Design review of a minibinder against an Ada DNA repair domain

An arginine near the target's C-terminus stood out at this site, where its long, positively charged side chain met a cluster of acidic and nonpolar binder residues. The target was the Ada DNA repair metal-binding domain-containing protein from Bacillaceae, possibly one domain of a longer chain, and the binder was a helical protein of 93 residues. All structures and binding effects here are model predictions, so experiments might show something different.

Target sequence: MSVPSAYWTAIVDNDSAYDDKFFYGVRTTGVFCRPSCKSRVPKKENIRIFKDGRLAQAAKYRPCKRCNPDRQ

Starting binder: DEEEELSAEELRLKAEFERYLRRILKQFRSAVRTVKKLAKTNPQLRQNEPELIEAIVDYYLDELEEMADDGNVPSWGQSIIQSVIAQIEDALS

Backbone model:
């Protein structure tokens, strides 16, 4: 499933305006992150989009400790 | 079901990879321990300790994330990398 162009741009730019719009899971590390996370940007093919952090956790992704996407 | 059991060669490769990543973890833990030890007797280092720890974490996580991102790592290798990442992330809590 392709990543929407706007969401990909938000990830690359660390755009916090999208922090309430989506989360992304990283298949290779098993974490999910906010768009504004300052961690290394993964290859696009290793990203999965989630509309809700609960969906990411149900898919077995754990919250990234750098951006704490499960907290306010 | 062909991916559930490892050959003798794959087990040797897994053990070598585990030793390599364990050495990375030891280097990380040594760096963190050194910062904490110096901070006990140096007020400037104590004031900056959280930023120094974060910088060490970022350095090691970026390298491990790049390794995980790069191509044809077998599922057992991905699992080992993810475990090491989680252990390094624990230094931020």
């Amino acid at each position: 499933m392709s990543v929407p162009s706007a969401y990909w741009t938000a990830i690359v730019d660390n755009d916090s305006a999208y922090d309430d719009k989506f989360f992304y899971g990283v298949r290779t590390t098993g974490v999910f992150c906010r768009p504004s996370c300052k961690s290394r940007v993964p290859k696009k093919e290793n990203i999965r989009i989630f509309k809700d952090g609960r969906l990411a956790q149900a898919a077995k992704y754990r919250p990234c400790k750098r951006c704490n996407p499960d907290r306010q | 079901d062909e991916e559930e059991e490892l050959s003798a060669e794959e087990l040797r490769l897994k053990a070598e990879f585990e030793r390599y990543l364990r050495r990375i973890l030891k280097q990380f833990r040594s760096a963190v321990r050194t910062v904490k030890k110096l901070a006990k007797t140096n007020p400037q280092l104590r004031q900056n300790e959280p930023e120094l720890i974060e910088a060490i974490v970022d350095y090691y996580l970026d390298e491990l994330e790049e390794m995980a991102d790069d191509g044809n790592v077998p599922s057992w290798g991905q699992s080992i990398i993810q475990s090491v990442i989680a252990q390094i992330e624990d230094a931020l809590s």

That arginine, target R66, formed salt bridges with D58, D62 and E65 on the binder's second helix and packed against binder L61 and L92. The same helix reached target R40 to K43, while the third helix lay across target T28 and T29 and paired acidic side chains with target R62 and K65. Each step changed the baseline, meaning the best design up to then, and all substitutions refer to the binder.

Step 1. D70A removed an aspartate on the second helix that only grazed target K43. The modelled interface improved, and the variant became the baseline. Alanine made just as little contact, but the backbone of neighbouring binder D69 gained a hydrogen bond to K43. Removing one of two adjacent negative charges may have let this end of the helix settle against the target loop.

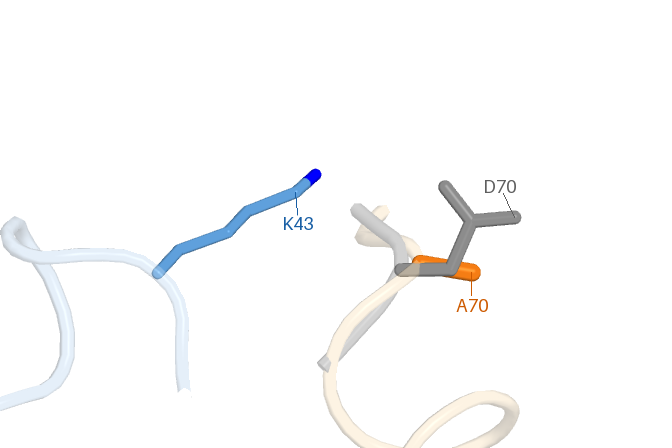
D70A beside target K43, with the old side chain in gray, the new one in orange and the target in blue. Each close-up shows one of several predicted models, with close polar atoms joined by dashes; a bond that most other predictions lack is treated as absent in the text.

Step 2. K37R exchanged one basic residue for another on the first helix, where the lysine had no lasting contact with the target. The modelled interface was essentially unchanged, and the baseline stayed. The arginine found no partner either, as might be expected away from the binding face.

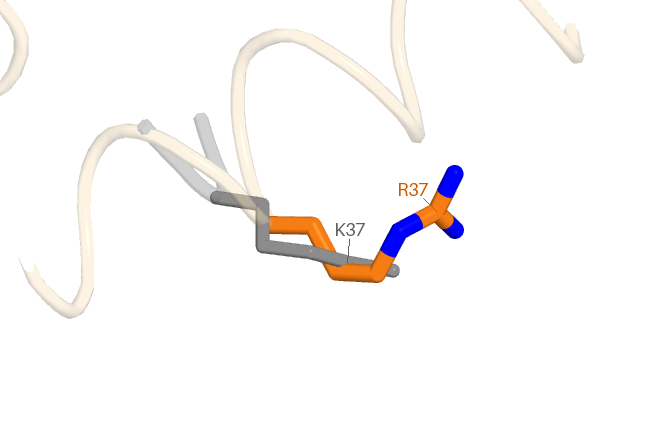
K37R, with no target residue near enough to be drawn.

Step 3. L61M replaced the second-helix leucine that rested against target R66. The variant was inferior by the score and was dropped. Methionine still packed on R66, but binder D62 lost its salt bridge to that arginine, and binder E65 traded packing on target T29 for target R40. The branched leucine probably positioned the arginine better than a flexible, unbranched chain could.

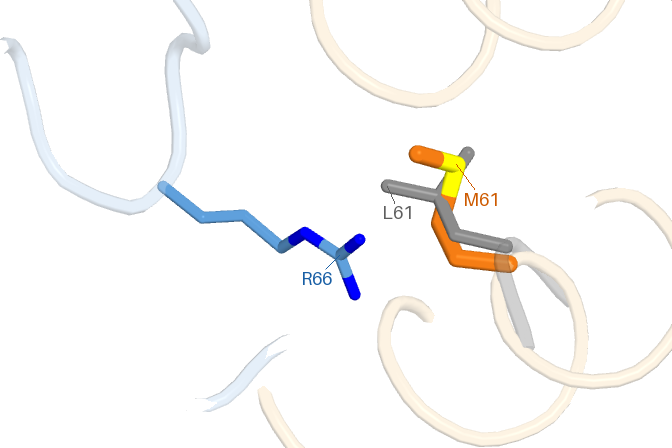
L61M next to target R66.

Step 4. I85H put a polar ring in place of a third-helix isoleucine that packed on target T29. This improved the modelled interface and was carried forward. Histidine kept the packing and added a hydrogen bond to target R62, and binder E89 gained one to the backbone of target K65. These polar contacts apparently outweighed the loss of the salt bridge from binder D58 to target R66.

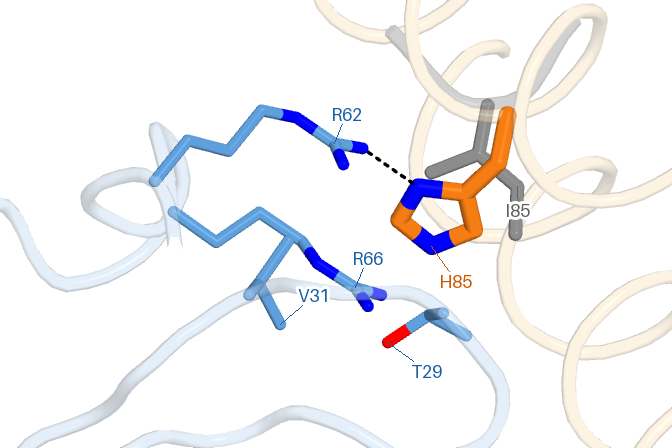
I85H among target T29, V31, R62 and R66.

Step 5. D58Y+A68N+E89L altered three binder contacts: D58 brushed target R66, A68 packed on T28, and E89 had a salt bridge to R62 along with packing and a backbone hydrogen bond at K65. The modelled interface deteriorated sharply, and the set was discarded. No reliable binding arrangement emerged. Leucine could not supply the polar bonds of E89, and asparagine may have crowded T28, but the effects could not be separated.

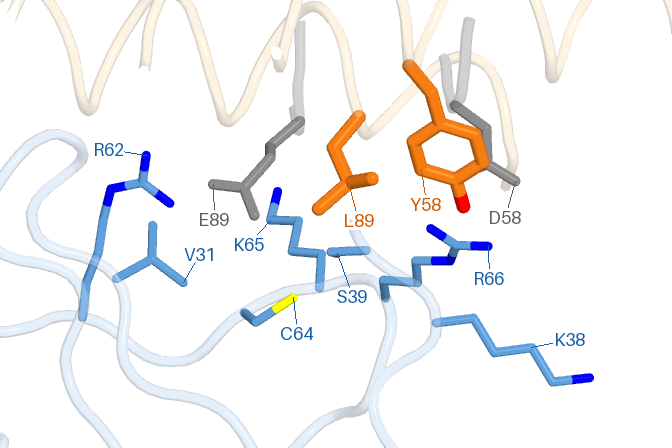
E89L and D58Y, with target residues including R62, K65 and R66.

Step 6. L21M changed a first-helix leucine that made no consistent contact with the target. The score ranked the variant about level with the baseline, which was retained. Methionine also stayed clear of the target, and although the salt bridge from binder D58 to target R66 returned, it brought no evident benefit.

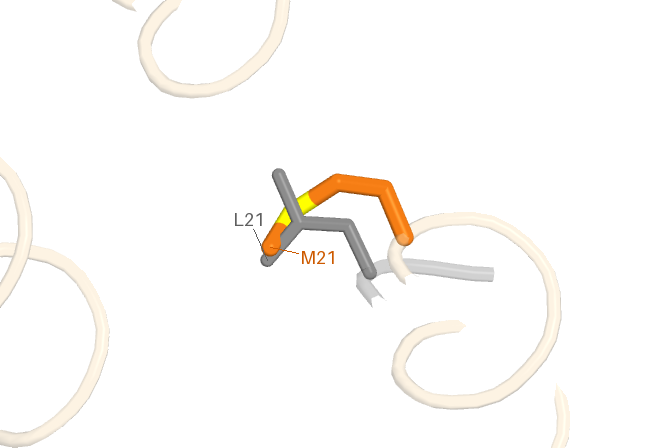
L21M, with no target residue close enough to appear.

Step 7. L61F+E89D+S93A changed the leucine against target R66, the glutamate spanning target R62 and K65, and the terminal serine that hydrogen-bonded to K65. The result was far inferior by the score and was not kept. The model could not place this binder with confidence. Aspartate preserved the charge but may have lacked the reach, while the bulky phenylalanine or the missing serine hydroxyl could also have contributed.

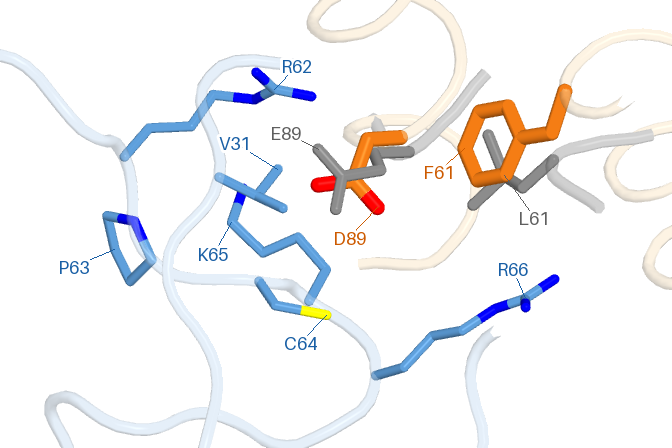
E89D and L61F near target R62, C64, K65 and R66.

Step 8. L61I+Q78L+Q82P combined a change against target R66 with two on the third helix. There Q78 skimmed target T28, while Q82 packed on T28 and T29 and hydrogen-bonded to the backbone of R27 and T28. The modelled interface deteriorated, so the baseline stood. I61 still packed on R66, L78 had no steady contact, and P82 kept only the T29 packing. A few contacts formed elsewhere, but proline removed both hydrogen bonds and tends to distort helices, making it a plausible, though unproven, cause.

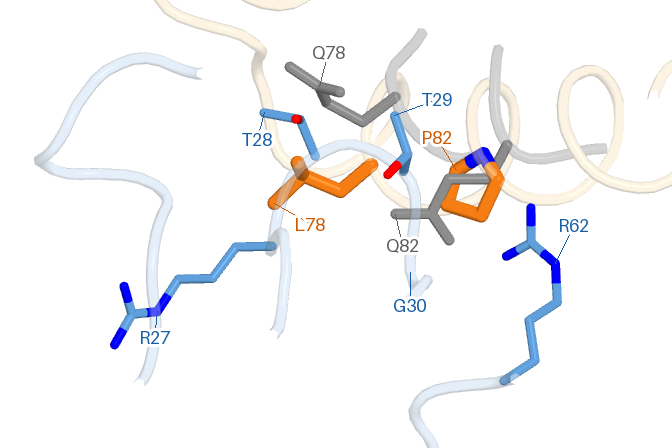
Q82P and Q78L beside target R27 to G30 and R62.

Step 9. D69N+Q78I+E89Q neutralized two acids and replaced the glutamine at the edge of target T28. D69 had a salt bridge to target R40 and hydrogen bonds to K43 and N46, and E89 engaged target R62 and K65. Superior by the score, this variant became the baseline. N69 hydrogen-bonded to the backbone of target V41 and K43 and packed on P42, I78 packed on T28, and Q89 kept the K65 contacts while adding C64. Binder D62 switched its salt bridge from target R66 to R40, binder E65 gained a hydrogen bond to the R40 backbone, and binder Q82 let go of T28. Amides suit exposed backbone and isoleucine suits a threonine's methyl group, which may explain the gain, though no substitution was tested alone.

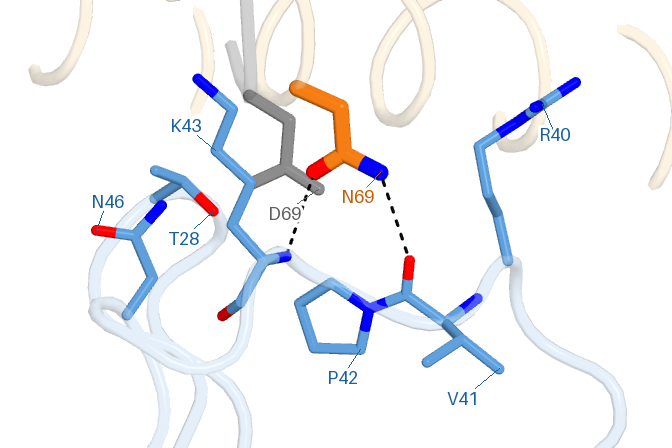
D69N with target T28, R40 to K43 and N46.

Step 10. E66R+S75E+A86G changed a second-helix glutamate that packed on target R40, a third-helix serine with no steady contact, and an alanine that just reached target R62. The modelled interface improved, and all three were adopted. E75 formed a salt bridge with target R27, G86 remained marginal, and binder Q89 lost its packing on target K65. The binder's new R66 packed on target R40 despite their like charges. The added salt bridge was the most obvious source of the gain, but it was not isolated.

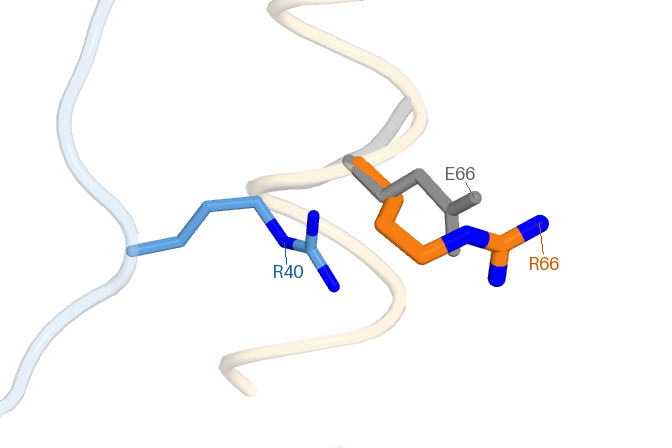
Binder substitution E66R beside target R40.

Step 11. G71Y+Q82T+L92Q replaced a loop glycine that grazed target K43, the glutamine now bonded to the R27 backbone and packed on T29 and G30, and the leucine lying on target K65 and R66. By the score the variant was inferior, and it was set aside. Y71 made a backbone hydrogen bond to K43 and T82 packed on T28 to G30, but the R27 bond vanished and Q92 hardly reached K65. Binder E65 also lost its bond to the target R40 backbone. These losses seemed to outweigh new hydrogen bonds from binder N72 and Q89.

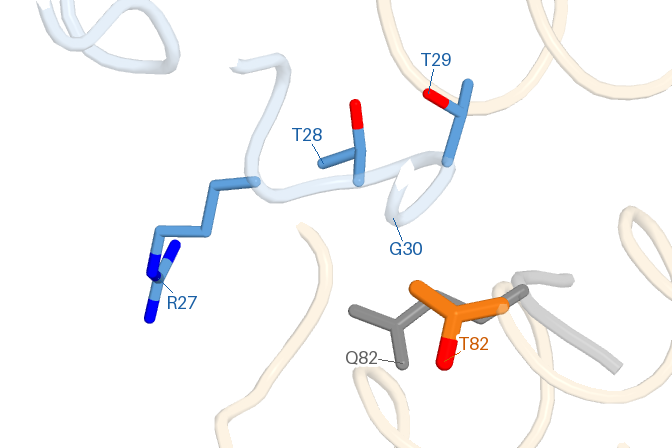
Q82T against target R27, T28, T29 and G30.

Step 12. D62Q removed the charge from the second-helix aspartate paired with target R40. A large deterioration of the modelled interface followed, and D62 was retained. Glutamine only packed on R40, and binder D58 and E65 formed salt bridges to that arginine instead. Binder E65 lost its bond to the R40 backbone, and binder L61 came off target R66. The short acid had probably held this network in register, since the replacement salt bridges did not compensate.

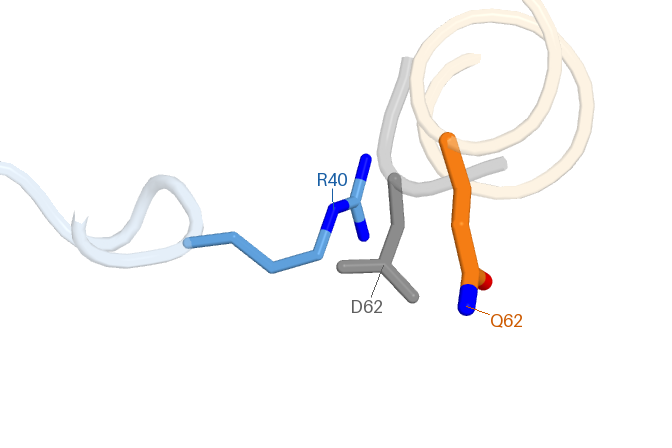
D62Q next to target R40.

Step 13. L61N+N69A+Q89R changed the leucine on target R66 and two amides, N69 at target V41 and P42 and Q89 at target C64 and K65. The variant proved far inferior by the score and was rejected. Its position on the target was uncertain. Lost nonpolar packing, a lost hydrogen bond to the V41 backbone and an added positive charge in a basic patch were all possible causes.

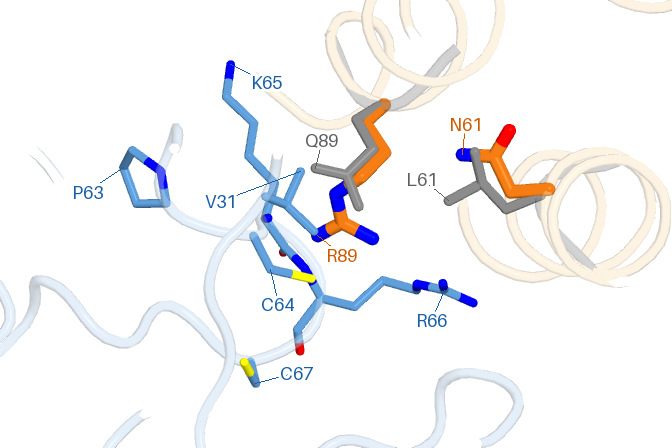
Q89R and L61N laid onto the earlier design's pose, near target C64, K65 and R66.

Step 14. A68N+E75Q+H85S altered the alanine on target T28, the glutamate paired with R27 and the histidine on T29. The modelled interface deteriorated severely, leaving the baseline in place. No dependable pose was found. Glutamine could not form the salt bridge, and serine offered little surface for packing. A68N had also featured in step 5, which cast suspicion on it without establishing its role.

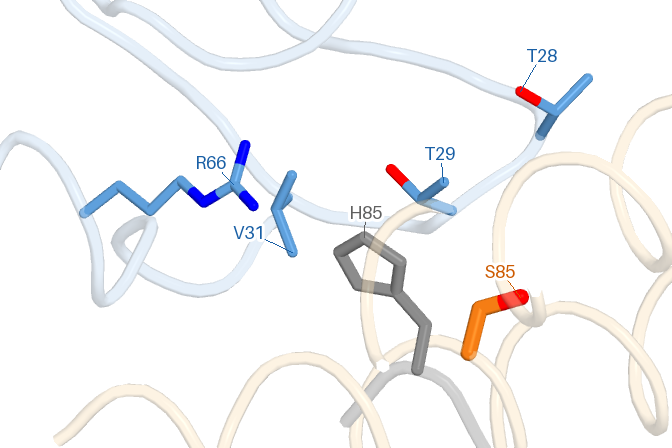
H85S with target T28, T29, V31 and R66.

Step 15. K40R replaced a lysine on the binder's first helix that had no regular target contact. The modelled interface held steady, and the substitution was not adopted. Arginine likewise made no stable contact, consistent with this helix lying outside the interface.

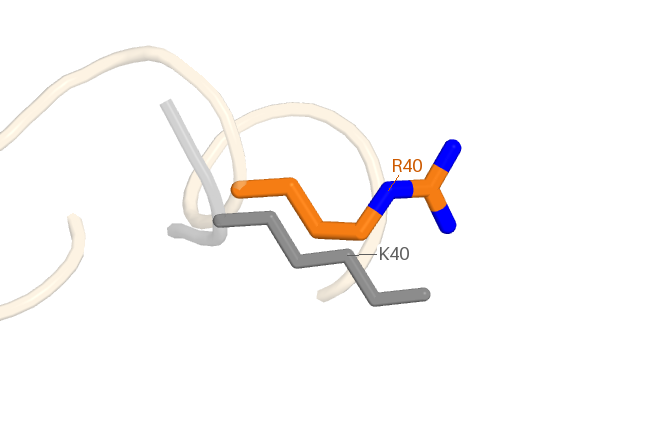
Binder substitution K40R, with no target residue within drawing range.

Step 16. L92F enlarged the leucine in the binder's tail that packed on target K65 and R66. The modelled interface deteriorated greatly, and the leucine stayed. Phenylalanine touched the same two residues, but binder E65 lost its salt bridge to target R66, and binder N69 exchanged its bond to the target V41 backbone for contacts with K43. The larger ring may have shifted the binder enough to disturb the second helix.

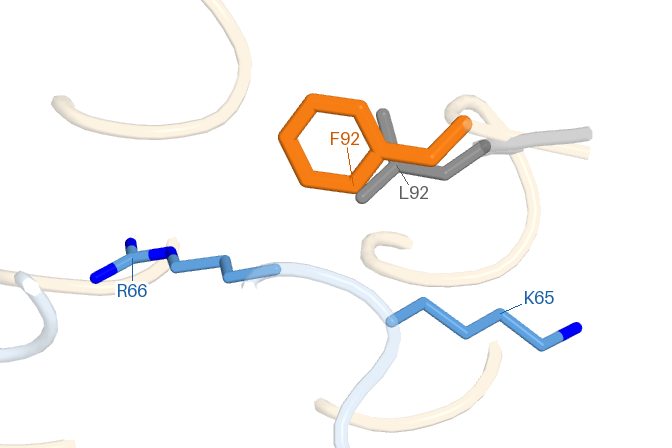
L92F against target K65 and R66.

The best design was the baseline from step 10, carrying E66R+D69N+D70A+S75E+Q78I+H85+A86G+E89Q, where H85 came from I85H. It was far superior to the start by the score, with a confidently predicted interface.

Final binder: DEEEELSAEELRLKAEFERYLRRILKQFRSAVRTVKKLAKTNPQLRQNEPELIEAIVDYYLDELERMANAGNVPEWGISIIQSVHGQIQDALS

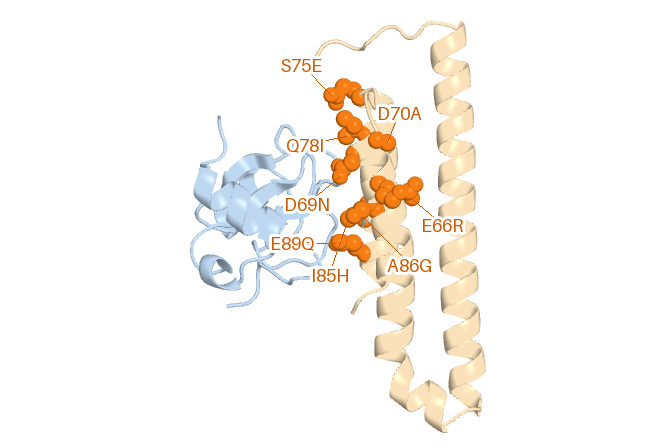
The whole final complex, with the target in pale blue, the binder in pale orange and side chains that differ from the start as orange spheres.

On this basic surface, the predictions favored precisely placed acids: binder D62 at target R40, most clearly, with D58 and E65 at target R66, E75 at R27 and D90 at K65. They also favored leucines at binder positions 61 and 92 against target R66, where even methionine at 61 or phenylalanine at 92 did worse. Over the target's threonines they favored histidine at 85 and, on evidence from combined substitutions only, alanine at 68 and isoleucine at 78. Exposed target backbone at V41, R27 and K65 was met by the amides of binder N69, Q82 and Q89, so negative charge was not needed everywhere, and alanine was preferred to aspartate at 70. The predictions argued against neutralizing D62 or replacing either leucine, and more tentatively against shortening Q82 or enlarging A68. Conservative substitutions on the first helix offered no predicted gain.